Changing an antibody at the interface with an F420 reductase

The target is a bacterial NADPH-dependent F420 reductase, an enzyme that moves hydride between two cofactors; the chain shown may be only one domain of it. The site poses a mixed chemical problem. Greasy side chains from strands and helices lie beside charged and polar ones, and the loops offer exposed backbone that can hydrogen bond. A binder must cover the grease without leaving charges unpaired. The binder here is an antibody Fv, with one heavy and one light variable domain. Every structure and every outcome below was computed by a structure prediction model; nothing was tested at the bench.

Target sequence: MRIGILGCGHIGKTLVRTLSAAGHEVKVANSRGPETIPSDVLSSGGRAVNVEEAVKDVEALILSIPLNRIPNVAPMIASVPSDTVIIDTSNYYPARDNKIDAIEAGKVESVWVSEQLSRPIAKA

Starting antibody, heavy then light: VH: QVQLVQSGAEVKKPGSSVKVSCKASGYTLTNSFLNWVRQAPGQGLEWMGWIISELGVAYYNPKFKGRVTITADKSTSTAYMELSSLRSEDTAVYYCARYSSRSKDRYWGQGTTVTVSS VL: DIVMTQSPDSLAVSLGERATINCRSSQSLSNPKIAPSIEWYQQKPGQPPKLLIYKVSNRYSGVPDRFSGSGSGTDFTLTISSLQAEDVAVYYCFHIFGSLYTFGGGTKVEIK

Backbone model:
Amino acid sequence: MRIGILGCGHIGKTLVRTLSAAGHEVKVANSRGPETIPSDVLSSGGRAVNVEEAVKDVEALILSIPLNRIPNVAPMIASVPSDTVIIDTSNYYPARDNKIDAIEAGKVESVWVSEQLSRPIAKA
Amino acid sequence: QVQLVQSGAEVKKPGSSVKVSCKASGYTLTNSFLNWVRQAPGQGLEWMGWIISELGVAYYNPKFKGRVTITADKSTSTAYMELSSLRSEDTAVYYCARYSSRSKDRYWGQGTTVTVSS
Amino acid sequence: DIVMTQSPDSLAVSLGERATINCRSSQSLSNPKIAPSIEWYQQKPGQPPKLLIYKVSNRYSGVPDRFSGSGSGTDFTLTISSLQAEDVAVYYCFHIFGSLYTFGGGTKVEIK
Repeated sequence: MRIGILGCGHIGKTLVRTLSAAGHEVKVANSRGPETIPSDVLSSGGRAVNVEEAVKDVEALILSIPLNRIPNVAPMIASVPSDTVIIDTSNYYPARDNKIDAIEAGKVESVWVSEQLSRPIAKA
Repeated sequence: QVQLVQSGAEVKKPGSSVKVSCKASGYTLTNSFLNWVRQAPGQGLEWMGWIISELGVAYYNPKFKGRVTITADKSTSTAYMELSSLRSEDTAVYYCARYSSRSKDRYWGQGTTVTVSS
Repeated sequence: DIVMTQSPDSLAVSLGERATINCRSSQSLSNPKIAPSIEWYQQKPGQPPKLLIYKVSNRYSGVPDRFSGSGSGTDFTLTISSLQAEDVAVYYCFHIFGSLYTFGGGTKVEIK
């Protein structure tokens, strides 16, 4: 599969390694630029790219960023084709990350993410 | 040559569960989305859900929420669809189907007839 | 939830005449930056469906030129420009929107 990954934390790094080792075509991006992604993350394959390239021409796009950062990437995801599946692996950690008022008021996390991205998403 | 081979026909009682298998050969199950689609006698096609077996990630048609579970075993290249709390209206042919990302090919299993009757 | 409504439910067309099948989504699929993801399938009795058209208007490999797809927004069309005997089947539109997929109700095409 052609796979894009946004975020290169612990989960994102593991996904790059395992999916690349399985023979998938993997592109990974973070907010700081491709040069900041350690070379050992790519040891099983994959390419470090910018966000625009990571979301381009992929069958699945995996979000592995803090949940409160989803609005920041939403503009770049708005142009992703309707037949690309978006998979959210993000966890809500308000003590570490900023609170999200709608979720604090009772909104389900996956519904909130789907609203920010204006499309259905799969939760991992 | 890519093939999807499904398990045999089943007759079930209302309230029970059915688990249909779909074995892939000629390619790795992990290269695409595997879909489950059903068709009741004389009725249209109805999408039930998909799985990405590499990630263990599944998505379901909300119509079946709570009754359908789609899983995959990568070591045997086999996907499964389990439908619980069966009713007579669940009588249908159940298909697995996959999408090839490069060739746009669609591969369909032969179908599995599930009959729910008392 | 997205509902895909097909019309007509059945259609009788003379050999060599044009057959037109419509599909309407309950939500707009037009985005200036996003191509709609509508597929068309043909199904004959006792067989699984076969892909005809993907991404609104692209013919799948081996599909005759008499099959064409078009549409935008909420309205999509499959056209068979000159109906042949082998085209007698049920036709389905299929909508792909991110993780959510939906079939239309189907249109039975018969020879008049």

Residues are numbered sequentially along each chain, not by an antibody scheme. In the starting model, heavy Phe33 sat against target Met1 and Val85, heavy Leu55 against target Leu19 and Ile62, and heavy Arg102 formed a salt bridge with target Glu25. The light chain covered the loops: its residues 34 to 37 lay along target Ala78 to Asp83, and Phe97 rested on target Arg119 and Pro120. Each round below changed the best design so far, called the baseline.

Round 1. The modeled complex suggests that methionine in place of heavy Asn31, phenylalanine in place of heavy Ser32 and serine in place of heavy Val57, versus the baseline, greatly loosened binding to the target. Val57 had packed against target Ile87 and Ala124; Ser57 only grazed Ala124. The new Met31 and Phe32 found no lasting contact. Losing a greasy side chain beside Ile87 may have contributed, but the three changes were not separated. The baseline stayed.

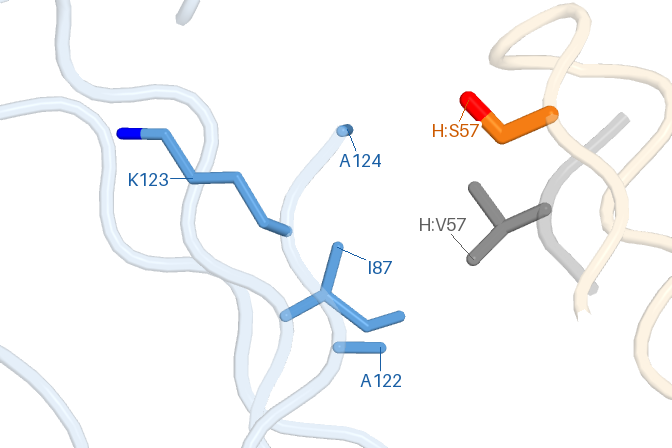
Effect of serine in place of heavy Val57 on target engagement, with the old side chain in gray, the new one in orange and target Ile87, Ala122, Lys123 and Ala124 in blue. Dashes in these pictures mark polar contacts in a single prediction; only those that persist from model to model count as bonds in the text.

Round 2. Under methionine in place of light Phe97 and threonine in place of light Gly98, predicted affinity for the target went down sharply. Phe97 had covered target Arg119 and Pro120, while Gly98 had paired backbone to backbone with target Ser82. The model settled on no reliable placement for the changed antibody, so its new contacts cannot be read. One possible reason is the loss of the flat aromatic ring over Arg119 and Pro120. The baseline was kept.

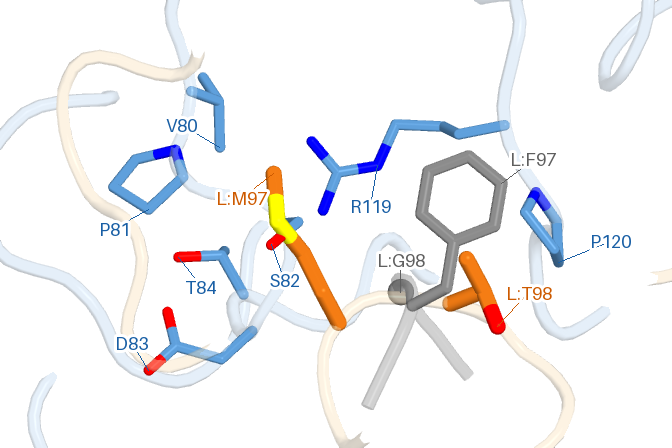
Effect of methionine in place of light Phe97 and threonine in place of light Gly98 on target engagement, laid onto the earlier pose near target Ser82, Arg119 and Pro120.

Round 3. Against the baseline, leucine in place of heavy Phe33 and glutamine in place of light Ile96 were predicted to leave the antibody a much poorer binder. Phe33 had packed on target Met1 and Val85, and Ile96 on target Asp83. No dependable pose emerged. Leucine is greasy too but lacks the aromatic ring, which may matter here; the pair cannot be untangled. Neither change was carried forward.

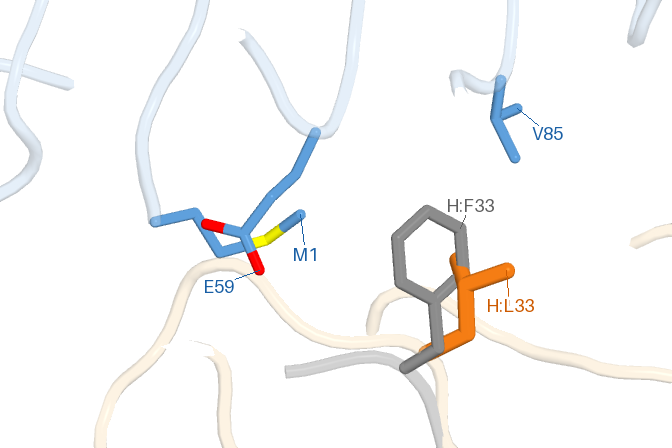
Effect of leucine in place of heavy Phe33 on target engagement, laid onto the earlier pose with target Met1, Glu59 and Val85.

Round 4. Predicted affinity for the variant with proline in place of light Ser37 and leucine in place of light Ile96 went down by a large margin. Ser37 had hydrogen bonded through its own backbone to target Ser82 and packed on target Asp83, which Ile96 also touched. The new pose was too uncertain to interpret. Proline has no backbone N–H to donate and is rigid, so it may have disturbed this loop, though leucine's share is unknown. The baseline stood.

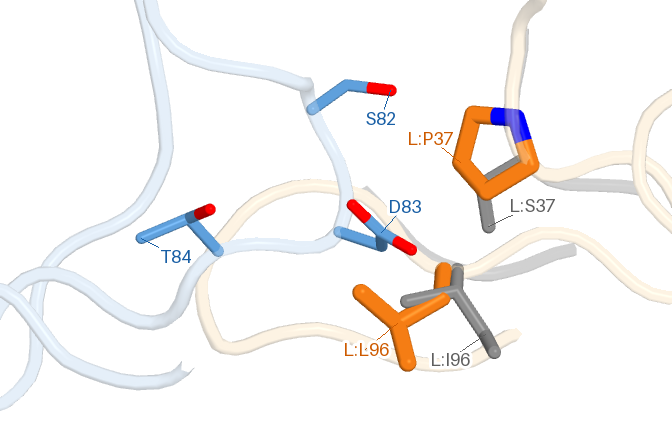
Effect of proline in place of light Ser37 and leucine in place of light Ile96 on target engagement, shown with target Ser82, Asp83 and Thr84.

Round 5. The modeled complex suggests that tyrosine in place of heavy Asn31, versus the baseline, loosened binding to the target severely. Asn31 had made only marginal contact with target Met1 and His24, so little was there to lose. The model could not place the variant with confidence, and the contacts do not explain the size of the drop. The bulk of the ring may have been hard to fit. Asn31 remained.

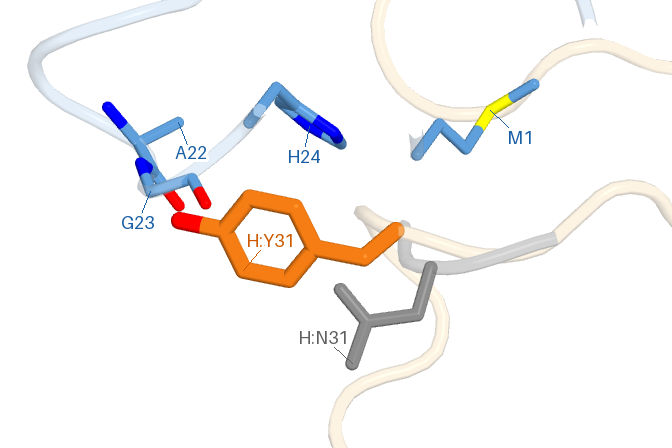
Effect of tyrosine in place of heavy Asn31 on target engagement, laid onto the earlier pose with target Met1, Ala22, Gly23 and His24.

Round 6. Under leucine in place of heavy Phe33, tryptophan in place of heavy Ser101 and leucine in place of light Phe97, predicted affinity for the target fell steeply. Two aromatic rings were removed, from target Met1 and Val85 and from target Arg119 and Pro120, and small Ser101, which had hydrogen bonded to target Glu59, became very large. Again no trustworthy pose resulted. Any of these could have done the harm. The baseline did not move.

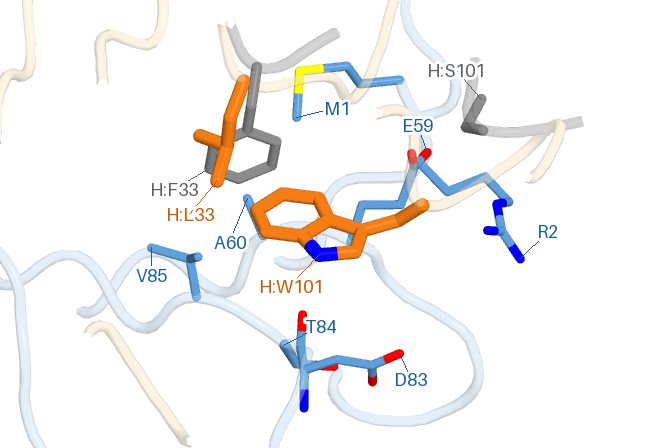
Effect of leucine in place of heavy Phe33 and tryptophan in place of heavy Ser101 on target engagement, laid onto the earlier pose with target Met1, Glu59 and Val85 among the residues drawn.

Round 7. Against the baseline, glutamine in place of heavy Asn31, tyrosine in place of light Ile34 and tryptophan in place of light Phe97 were predicted to leave the antibody a far better binder. Trp97 kept the contacts with target Arg119 and Pro120, and Tyr34 lay against target Ser79, Val80 and Pro81. Gln31 still only brushed Met1. The larger aromatic surfaces may have helped, but the credit cannot be divided. All three changes joined the baseline.

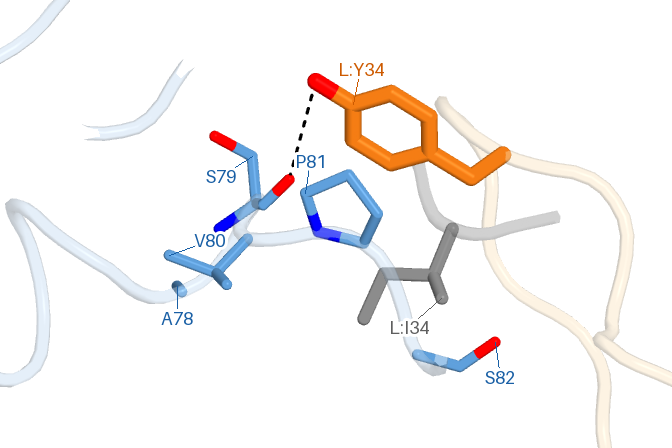
Effect of tyrosine in place of light Ile34 on target engagement, shown with target Ala78, Ser79, Val80, Pro81 and Ser82.

Round 8. Predicted affinity for the variant with valine in place of heavy Glu54, leucine in place of light Ile96 and arginine in place of light Gly98 went down heavily. Glu54 had hydrogen bonded to target His24 and packed on it and on Leu19; valine cannot make that hydrogen bond through its side chain, a plausible part of the loss. With no reliable pose, the three could not be told apart. The round 7 design remained the baseline.

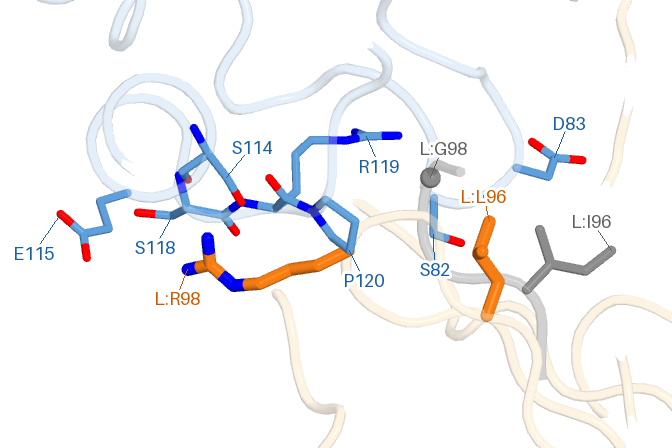
Effect of leucine in place of light Ile96 and arginine in place of light Gly98 on target engagement, laid onto the earlier pose with target Ser82, Asp83, Arg119 and Pro120 among the residues drawn.

Round 9. The modeled complex suggests that arginine in place of light Ser99, versus the baseline, loosened binding to the target markedly. Ser99 had hydrogen bonded to the backbone of target Pro120. Arg99 gained a salt bridge with target Asp83, yet the whole pose shifted: heavy Phe33 left Val85, heavy Trp50 left Ala122 and heavy Glu54 lost its hydrogen bond to His24. The large side chain may have displaced the antibody. Ser99 was retained.

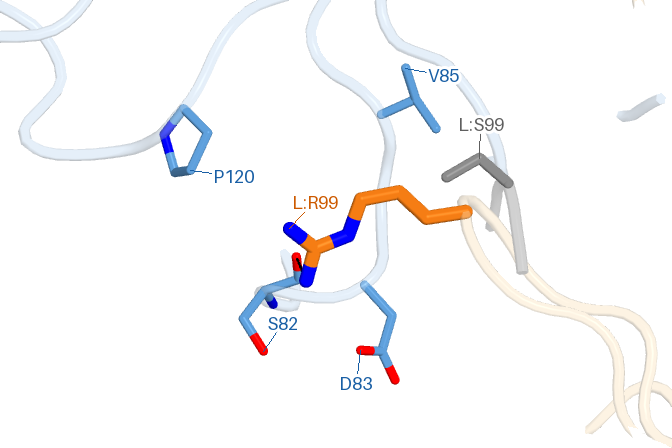
Effect of arginine in place of light Ser99 on target engagement, with the old antibody laid onto the new pose near target Ser82, Asp83, Val85 and Pro120.

Round 10. Under asparagine in place of heavy Arg102, predicted affinity for the target dropped a long way. Arg102 had formed a salt bridge with target Glu25 while packing on target Arg2, despite the like charge. Asn102 made no lasting contact. Asparagine carries no charge, so the likely reason is that Glu25 lost its partner. Arg102 stayed in the baseline.

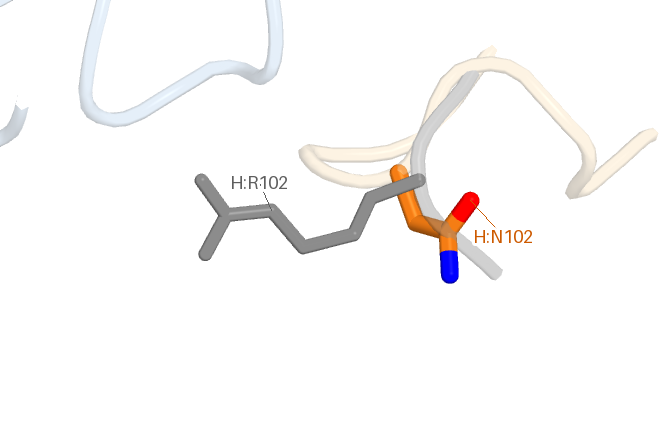
Effect of asparagine in place of heavy Arg102 on target engagement, with the old antibody laid onto the new pose and no target residue close enough to be drawn.

Round 11. Against the baseline, tryptophan in place of heavy Gln31 was predicted to leave the antibody a much poorer binder. Locally it looked richer: Trp31 packed on target Met1, Ile3 and His24, where Gln31 had scarcely reached Met1. Elsewhere heavy Glu54 lost its packing on Leu19, and heavy Ser101 its hydrogen bond to Arg2. The bulky ring may have crowded its neighbors. Gln31 was kept.

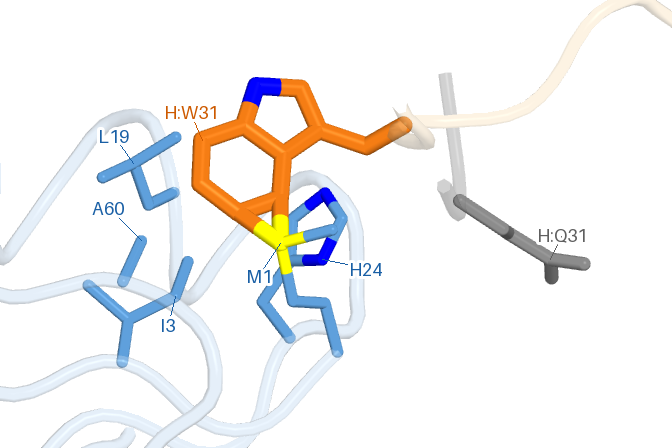
Effect of tryptophan in place of heavy Gln31 on target engagement, shown with target Met1, Ile3, Leu19, His24 and Ala60.

Round 12. Predicted affinity for the variant with phenylalanine in place of heavy Ile52 went up clearly. Ile52 had packed on target Met1 alone; Phe52 reached Met1, His24 and Ile87. Heavy Gln31 now hydrogen bonded through its side chain to the backbone of Met1 and Ala22, while Ser101 lost its bond to Arg2. The broader greasy surface probably explains the gain. Phe52 entered the baseline.

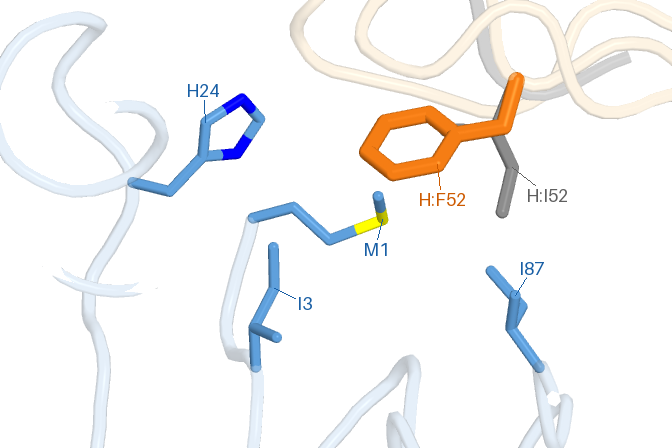
Effect of phenylalanine in place of heavy Ile52 on target engagement, shown with target Met1, Ile3, His24 and Ile87.

Round 13. The modeled complex suggests that aspartate in place of heavy Gln31, tryptophan in place of light Gly98 and valine in place of light Leu100, versus the baseline, loosened binding to the target. Trp98 kept the backbone pairing with Ser82 and spread over target Val80, Pro81, Arg119 and Pro120. But Asp31 lost both of Gln31's hydrogen bonds, light Trp97 left Arg119 and light Ser99 left Pro120. The new ring may have pushed its neighbors aside, though the changes were not isolated. None was adopted.

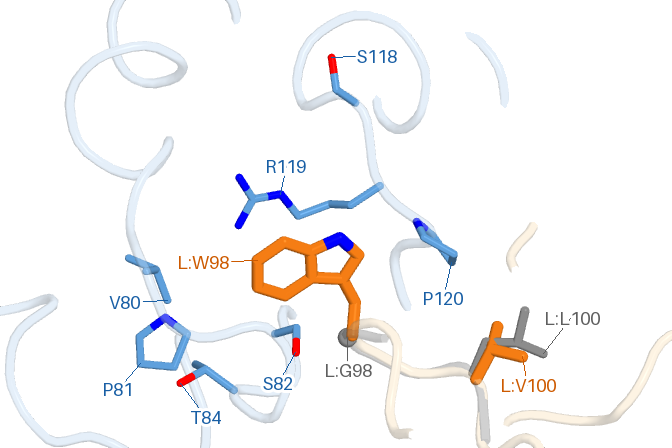
Effect of tryptophan in place of light Gly98 and valine in place of light Leu100 on target engagement, shown with target Val80, Ser82, Arg119 and Pro120 among the residues drawn.

Round 14. Under leucine in place of light Ile96 and arginine in place of light Tyr101, predicted affinity for the target rose clearly. Leu96 still packed on target Asp83, and Arg101 just reached Asp83 and Val85. Arginine's positive charge may suit the nearby aspartate, but the contact was slight and the two changes came together. Heavy Phe52 also gained packing on Ile3, and light Ala35 regained its backbone hydrogen bond to Ser82. Both changes were carried forward.

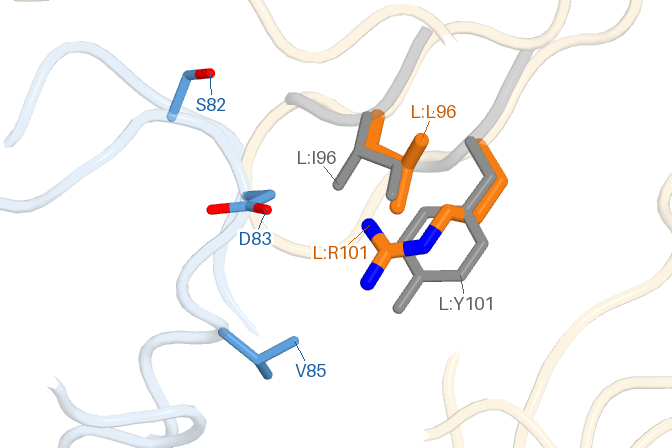
Effect of leucine in place of light Ile96 and arginine in place of light Tyr101 on target engagement, shown with target Ser82, Asp83 and Val85.

Round 15. Against the baseline, phenylalanine in place of heavy Leu55, arginine in place of heavy Tyr59 and isoleucine in place of light Leu100 were predicted to leave the antibody a far poorer binder. Phe55 touched more grease, at target Leu15, Leu19, Ile62 and Ile87, and Arg59 hydrogen bonded to the backbone of Ile121. However, Ile100 lost target Pro120, and heavy Gln31 lost its hydrogen bond to His24. Those losses may have outweighed the gains, but the contacts do not settle it. The baseline was unchanged.

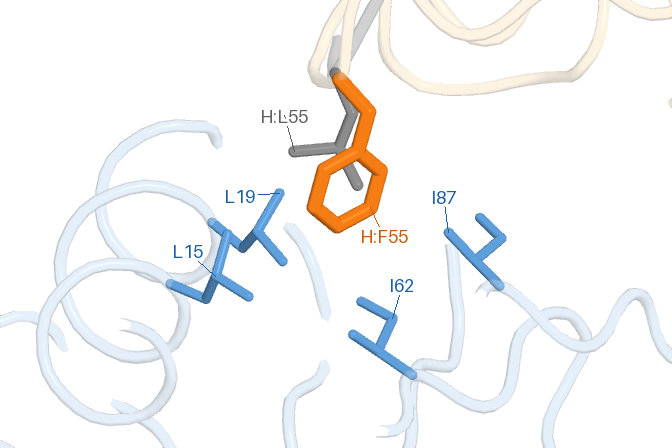
Effect of phenylalanine in place of heavy Leu55 on target engagement, shown with target Leu15, Leu19, Ile62 and Ile87.

The best design overall was therefore the one from round 14, predicted to bind far better than the start. It carries heavy Gln31 and Phe52, and light Tyr34, Leu96, Trp97 and Arg101.

Final antibody, heavy then light: VH: QVQLVQSGAEVKKPGSSVKVSCKASGYTLTQSFLNWVRQAPGQGLEWMGWIFSELGVAYYNPKFKGRVTITADKSTSTAYMELSSLRSEDTAVYYCARYSSRSKDRYWGQGTTVTVSS VL: DIVMTQSPDSLAVSLGERATINCRSSQSLSNPKYAPSIEWYQQKPGQPPKLLIYKVSNRYSGVPDRFSGSGSGTDFTLTISSLQAEDVAVYYCFHLWGSLRTFGGGTKVEIK

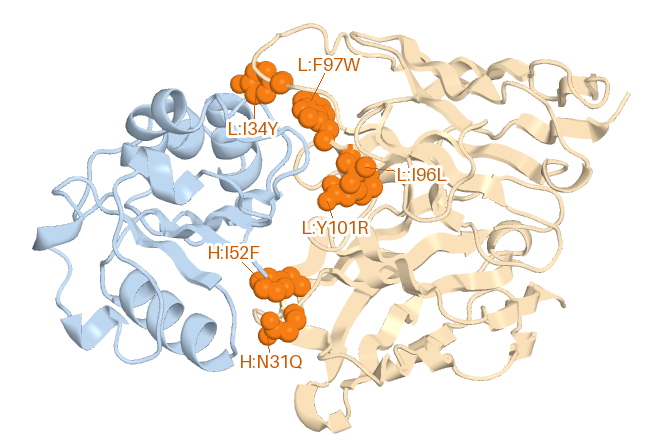
The whole final complex, with the target in pale blue, the antibody in pale orange and the side chains that differ from the start as orange spheres.

What does this target want from a binder? On the heavy chain, the predictions most clearly favor phenylalanine at 52, against Met1, Ile3 and His24, and arginine at 102, paired with Glu25; each was tested by a change made alone. At 31 they favor glutamine, a polar side chain able to hydrogen bond. Tyrosine and tryptophan each failed there alone, while methionine and aspartate failed in company. Phe33, Glu54, Leu55, Val57 and Tyr59 are best left in place, though their replacements were only tried in combinations.

On the light chain, small Ser99 is favored over arginine, a change tested alone. Tryptophan at 97, over Arg119 and Pro120, arrived with a large predicted gain, but shared it. Glycine at 98 looks worth keeping, since threonine, arginine and tryptophan all came with losses, always alongside other changes. So does Leu100, on Pro120. Leucine at 96 shows why combinations need caution: it appeared in two losing sets and one winning set.

What the predictions advise against is bulk for its own sake. Heavy Trp31 and light Arg99 each gained local contacts, yet the predicted binding fell as contacts elsewhere were lost. A new side chain should be judged by what it does to the whole interface, not only by what it touches.